Researcher: The target is the bacterial sulfurtransferase complex subunit TusD: MIFSLAVYGAPYSSQASDSAYRFAAAALAGGHSIYRLFFYADGVHNATRLAAPPQDELDLPQRWRTLIQAHKIDSVVCIAAALRRGIINREEAERYERDADNLAPGFEISGLGQLVDAAVHSDRLVTFGD

The starting nanobody, numbered sequentially along its chain, is: EVQLLESGGGEVQPGGSLRLSCAASGFTVSDYYMSWYRQAPGKQREWVSVILDGGDINYAESVKGRFTISRDNAKNTLYLQMSSLRAEDTAVYYCAKLEFVNRLLVIYWGQGTLVTVKP

Modelled complex:
């Protein structure tokens, strides 16, 4: 079965991201595939390379990066939600005259159309929010 | 009960224009994400444009600047105004209602309307 996931929750302020990660890992272990991960609203905070949780806590953004790399998952962060929340790649940092960029490797910034596109390339599109 | 009835397809010359309509019944178009998709012969169905329940609009890069999505809430109808048409735009165009039910996306499809752009 082909899944796409929409993640609306930040990695440490909601259970939504952890639930999405566990779903994705279980689906891949079960022989299913993931067409696209789409991070929207506060879910964009999963895609920063700068989050540094206490050493005794789960580094969920790192786990996302590891999963994405291992399975070559197409992972998209919504541009409007990301820029508003300070998640930015090098190209957008130059455009907005910012002195830094923080989008983690393996994530791409793009528009909401990528969520709607995923709908026709997946058997199920599942949302994780709160 | 959900019905989506597309119309307005036909043959046009390159550079021409067409307006597609999608009459909806069984729900209110402004309460949902509404989208146009298209499927060229031998290709997978691809996204064209979406209008959100709040009115925000997005386009696929291949049609941006040439196509305009809109809705008429009084007529409960979705539109796609297509201009500067190219041979690559030849496809069956589908109106779609997108709804999240118990965290799952459910898509309701129309029957499609054929647009042919002559070489």
């Amino acid at each position: 079965m082909i899944f796409s996931l929409a993640v609306y929750g930040a990695p440490y302020s909601s259970q939504a991201s952890d639930s999405a990660y566990r779903f994705a890992a279980a689906a891949l272990a079960g022989g299913h595939s993931i067409y696209r991960l789409f991070f929207y609203a506060d879910g964009v905070h999963n895609a920063t390379r700068l989050a540094a949780p206490p050493q005794d806590e789960l580094d969920l953004p790192q786990r996302w990066r590891t999963l994405i790399q291992a399975h070559k998952i197409d992972s998209v962060v919504c541009i409007a939600a990301a820029l508003r929340r300070g998640i930015i790649n090098r190209e957008e940092a130059e455009r907005y005259e910012r002195d830094a960029d923080n989008l983690a490797p393996g994530f791409e910034i793009s528009g909401l159309g990528q969520l709607v596109d995923a709908a026709v390339h997946s058997d199920r599109l599942v949302t994780f929010g709160d | 009960e959900v019905q989506l009835l597309e119309s307005g397809g036909g043959e046009v010359q390159p550079g021409g224009s067409l307006r597609l309509s999608c009459a909806a019944s069984g729900f209110t178009v402004s309460d949902y994400y509404m989208s146009w998709y298209r499927q060229a012969p031998g290709k997978q169905r691809e996204w064209v444009s979406v209008i959100l329940d709040g009115g925000d609009i997005n386009y696929a890069e291949s049609v941006k600047g040439r196509f305009t999505i809109s809705r008429d809430n009084a007529k409960n109808t979705l539109y796609l105004q297509m201009s500067s048409l190219r041979a690559e735009d030849t496809a069956v165009y589908y109106c779609a209602k997108l709804e999240f039910v118990n965290r799952l996306l459910v898509i309701y499809w129309g029957q499609g309307t054929l647009v042919t752009v002559k070489p």

Modeller: All structures here, and all verdicts on whether binding rises, falls or holds, are computed rather than measured.

Researcher: The first round is R103L. The binder's Arg103 hydrogen-bonds through its backbone to target Thr127. What happens?

Modeller: It ranks far worse than the start, which remains the running best. No reliable pose emerges, and the original backbone bonds don't explain why the side chain matters.

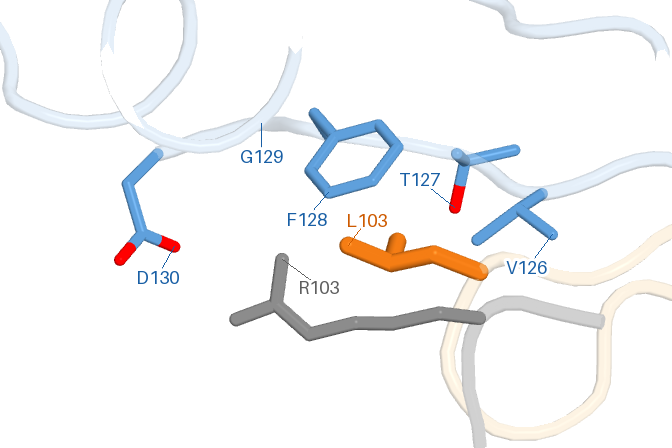
R103L overlaid on the earlier pose near target Val126 to Asp130, with the old side chain gray, the new one orange and target residues blue. Here and below, any dashes link polar atoms that lie close in one sampled model; the text counts only contacts that most of the models share.

Researcher: What about F100M, where the CDR3 phenylalanine rests against target Leu125 and Thr127?

Modeller: It is predicted to weaken binding greatly and is dropped. The complex is too uncertain to read, but this design may depend on a firmer side chain than flexible methionine.

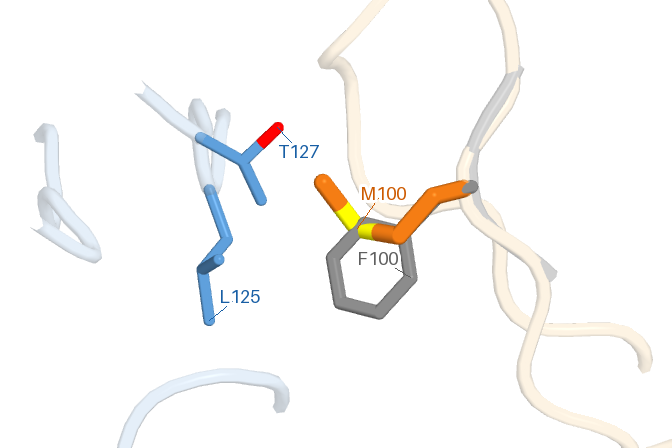
F100M overlaid on the earlier pose beside target Leu125 and Thr127.

Researcher: And V50D with L104I? Binder Val50 touches target Val116, and binder Leu104 lies against target Arg124 and Val126.

Modeller: The pair ranks far worse, so the start stays. There is no dependable pose. Burying a charge beside a valine is plausibly costly, though neither mutation is tested alone.

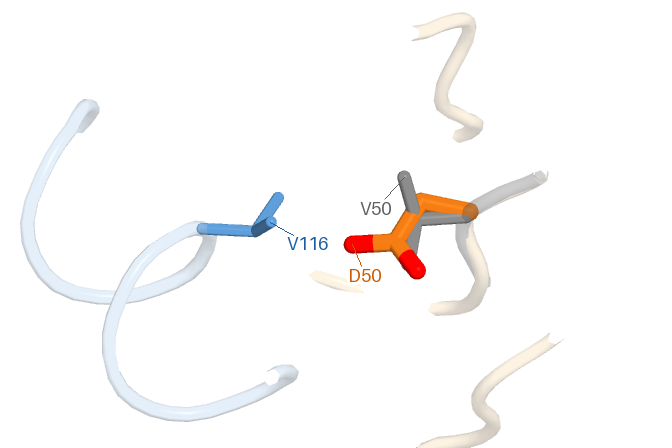
V50D overlaid on the earlier pose beside target Val116.

Researcher: Next come G54D and N58D in CDR2. Gly54 has no steady contact, while Asn58 grazes target Gly111, Leu112 and Gly113.

Modeller: This ranks far better and becomes the running best. Binder Asp58 hydrogen-bonds to the backbone of target Leu112 and Gly113, while binder Asp54 makes no lasting contact. Those target residues begin a helix, where exposed backbone NH groups suit a carboxylate. That is a likely reason, but the two mutations aren't separated.

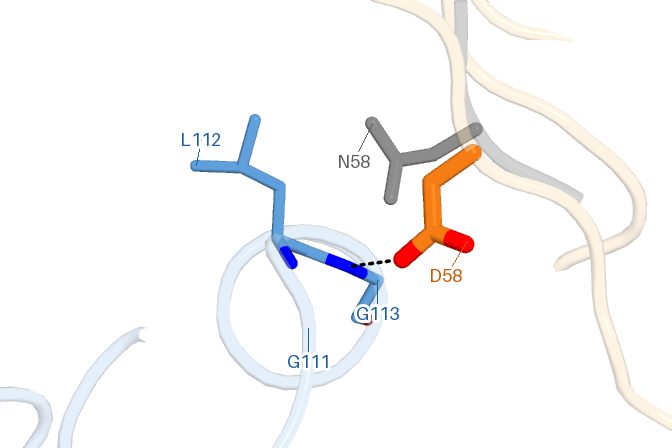
N58D with target Gly111, Leu112 and Gly113.

Researcher: On that background, how does F100M fare, again replacing the ring against target Leu125 and Thr127?

Modeller: Here it is predicted to be tolerated, ranking about level, and isn't kept. Methionine touches target Tyr8 and Thr127, and binder Leu105 shifts from target Ala119 to Leu115. Perhaps the altered CDR2 holds the complex well enough to accommodate a flexible residue.

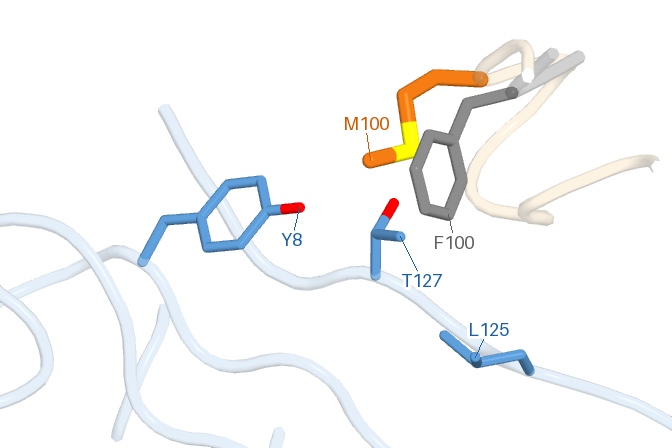
F100M with target Tyr8, Leu125 and Thr127.

Researcher: And F100I, replacing the same phenylalanine?

Modeller: It is expected to be a stronger binder and is carried forward. Isoleucine touches only target Thr127, but binder Trp47 gains target Asp117, binder Asp58 gains target Gly111, and binder Leu105 again trades target Ala119 for Leu115. Methionine brings similar shifts, so the advantage may lie in isoleucine's compact, less flexible shape.

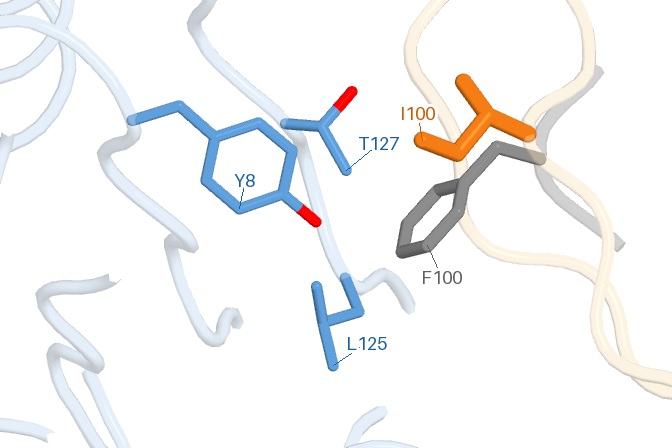
F100I with target Tyr8, Leu125 and Thr127.

Researcher: What of D56I with I107V? Binder Asp56 brushes target Tyr40 and Leu112, and binder Ile107 sits against target Ala119.

Modeller: Together they rank worse than the running best and are set aside. The new isoleucine finds no steady partner, and the shorter valine hardly reaches target Ala119. Looser packing could be responsible, as could losing the aspartate.

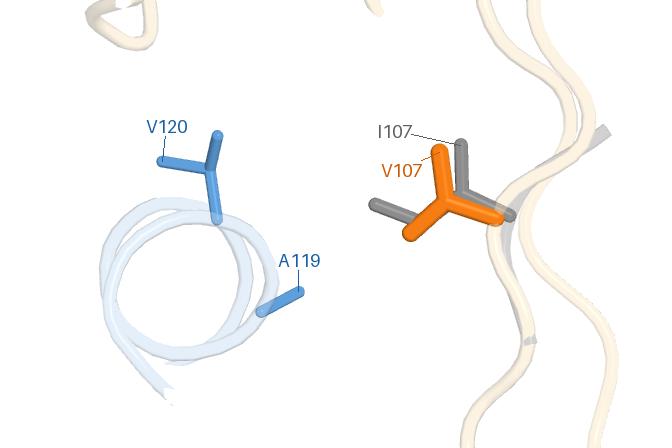
I107V with target Ala119 and Val120.

Researcher: L98F changes a CDR3 leucine that contacts target Val116. How does it rank?

Modeller: Worse, so leucine stays. The ring still meets target Val116, but binder Leu105 loses target Leu115, suggesting that the extra bulk disturbs neighbouring packing.

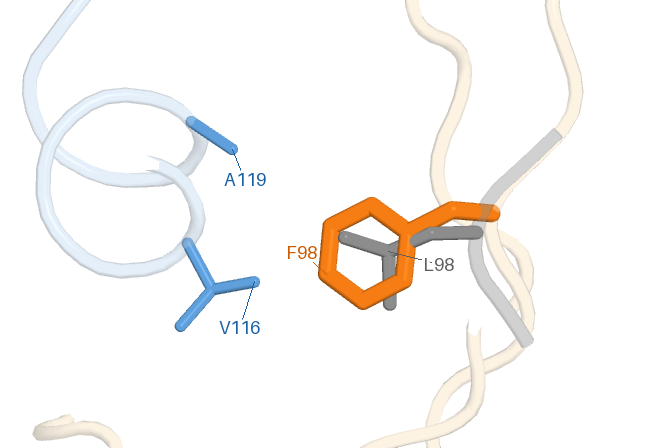
L98F with target Val116 and Ala119.

Researcher: What does R103L do to the running best, where the arginine's backbone still bonds to target Thr127?

Modeller: It is predicted to be damaging and isn't adopted. Leucine keeps the same backbone bonds, so the contacts don't explain the drop. Arginine's charge or its suitability for a solvent-exposed site might matter.

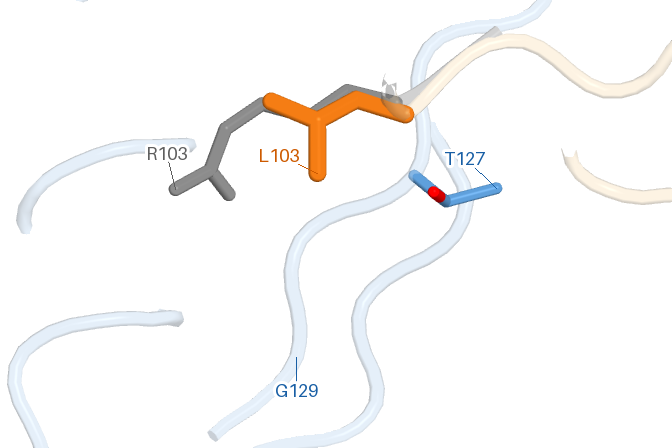
R103L with target Thr127 and Gly129.

Researcher: Then D58Q with R103Q? Binder Asp58 touches target Gly111 and bonds to the backbone of Leu112 and Gly113, while binder Arg103 pairs with target Thr127.

Modeller: That variant is expected to be a far weaker binder, and the running best stands. It can't be placed with confidence. Glutamine is longer than aspartate and neutral, so it may fit the helix start poorly, though losing arginine may also contribute.

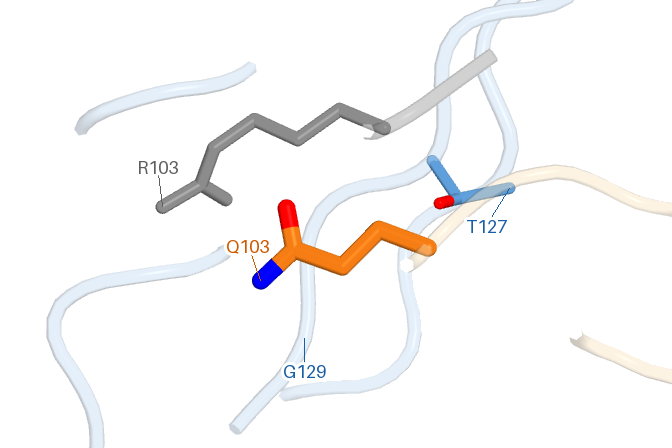
R103Q with target Thr127 and Gly129.

Researcher: How about L52N, at a CDR2 leucine that leans on target Leu112?

Modeller: It is predicted to strengthen binding and joins the running best. Asparagine keeps that contact and adds a hydrogen bond to target Tyr40, while binder Asp58 settles against target Gly113. A small amide probably suits this spot because it can engage the tyrosine's hydroxyl, which leucine cannot.

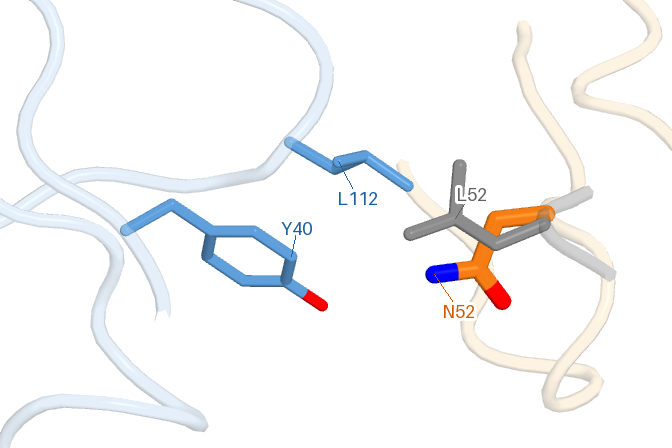
L52N with target Tyr40 and Leu112.

Researcher: Now Y33G with D56K. Tyr33 in CDR1 covers target Leu112 and Leu115, and binder Asp56 skims target Tyr40, Ala80 and Leu112.

Modeller: This ranks far worse and is discarded. No trustworthy pose results. Glycine presumably leaves those leucines uncovered, but the charge reversal may share the blame.

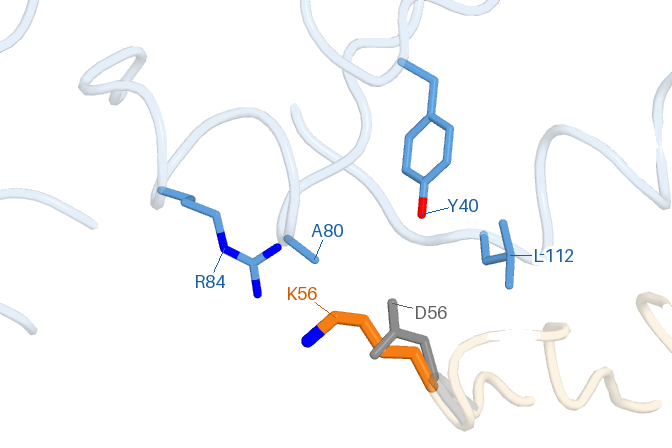
D56K overlaid on the earlier pose near target Tyr40, Ala80, Arg84 and Leu112.

Researcher: And Y33W alone, at the tyrosine over those same target leucines?

Modeller: It ranks about the same, so tyrosine stays. Tryptophan keeps both leucines and reaches target Tyr40, but binder Leu105 loses target Leu115 and binder Ile107 loses target Val120. The gain and losses may cancel.

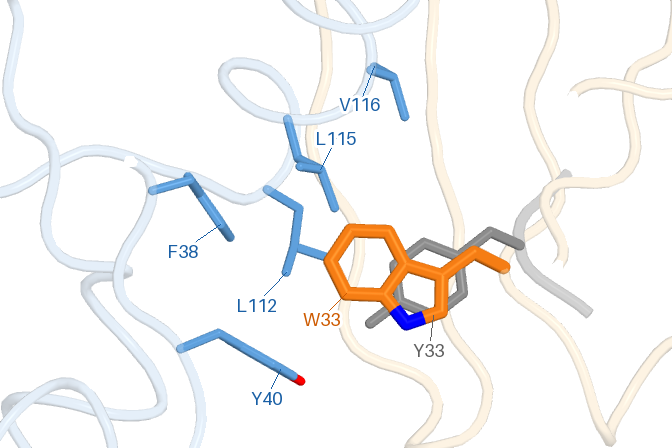
Y33W with target Phe38, Tyr40, Leu112, Leu115 and Val116.

Researcher: What about N52L with R103S? Binder Asn52 bonds to target Tyr40 and touches Leu112, and binder Arg103 has its backbone link to target Thr127.

Modeller: The combination is predicted to weaken binding and isn't retained. Serine preserves the backbone link, but the bond to target Tyr40 disappears, and binder Asp58 no longer nestles against target Leu112 and Gly113. Reversing L52N could account for this, leaving serine's own effect unclear.

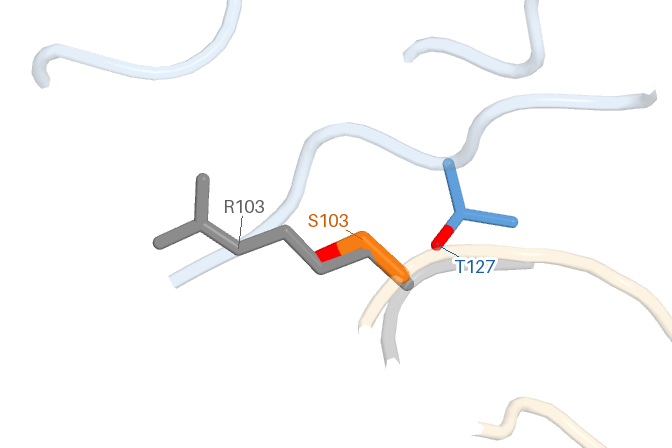
R103S with target Thr127.

Researcher: And D58E with R103E? The aspartate sits against target Gly111 to Gly113, bonding to backbone there, and the arginine pairs with target Thr127.

Modeller: They rank far worse, leaving the running best unchanged. Without a credible pose, the cause is uncertain. Glutamate may be too long for the helix start, or reversing the arginine's charge may be unfavourable.

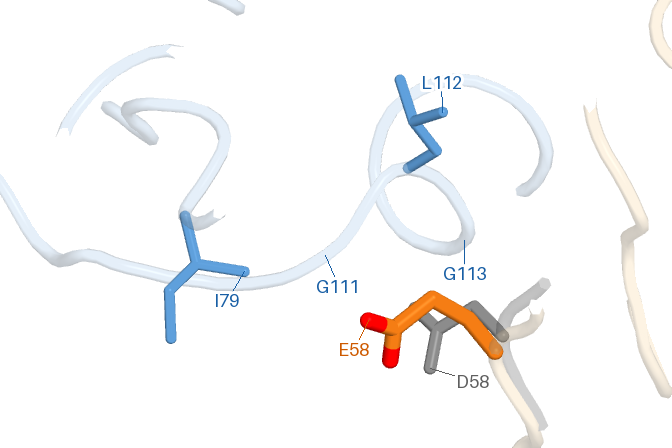
D58E with target Ile79, Gly111, Leu112 and Gly113.

Researcher: Which design ranks best overall?

Modeller: The one carrying L52N, G54D, N58D and F100I, which ranks far better than the start and has a confidently predicted interface: EVQLLESGGGEVQPGGSLRLSCAASGFTVSDYYMSWYRQAPGKQREWVSVINDDGDIDYAESVKGRFTISRDNAKNTLYLQMSSLRAEDTAVYYCAKLEIVNRLLVIYWGQGTLVTVKP

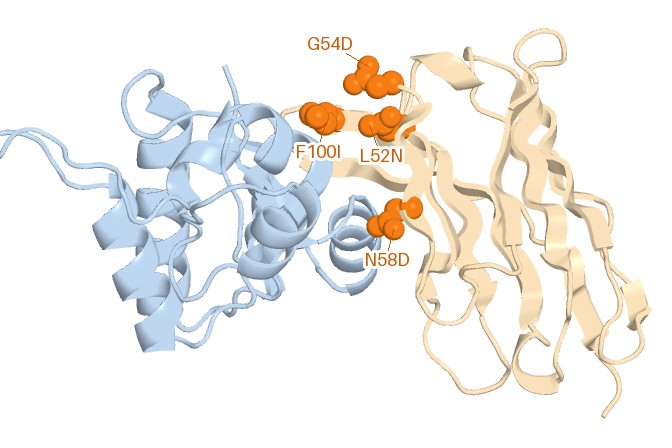
The whole final complex, with the target pale blue, the binder pale orange and side chains that differ from the start as orange spheres.

Researcher: What does this target want from a binder?

Modeller: The predictions favour hydrophobic cover for the target helix bearing Leu112, Leu115, Val116, Ala119 and Val120. The binder supplies it with aromatic Tyr33, Tyr37, Trp47 and Trp109 and aliphatic Val50, Leu98, Leu105 and Ile107. Alongside, CDR3 pairs backbone to backbone with the target strand at Leu125 and Thr127. There the predictions prefer isoleucine at binder position 100 and, for reasons the contacts don't show, arginine at 103.

They also favour short polar side chains in CDR2: asparagine at 52 to reach target Tyr40, and aspartate at 58 for the helix start, although its benefit is seen only together with G54D.

In the binder, tryptophan is tolerated at 33, but the predictions argue against phenylalanine at 98 and leucine at 103. With less certainty, because these come from paired mutations, they also discourage a charge at 50, a longer side chain at 58, a shorter one at 107 and removing the ring at 33.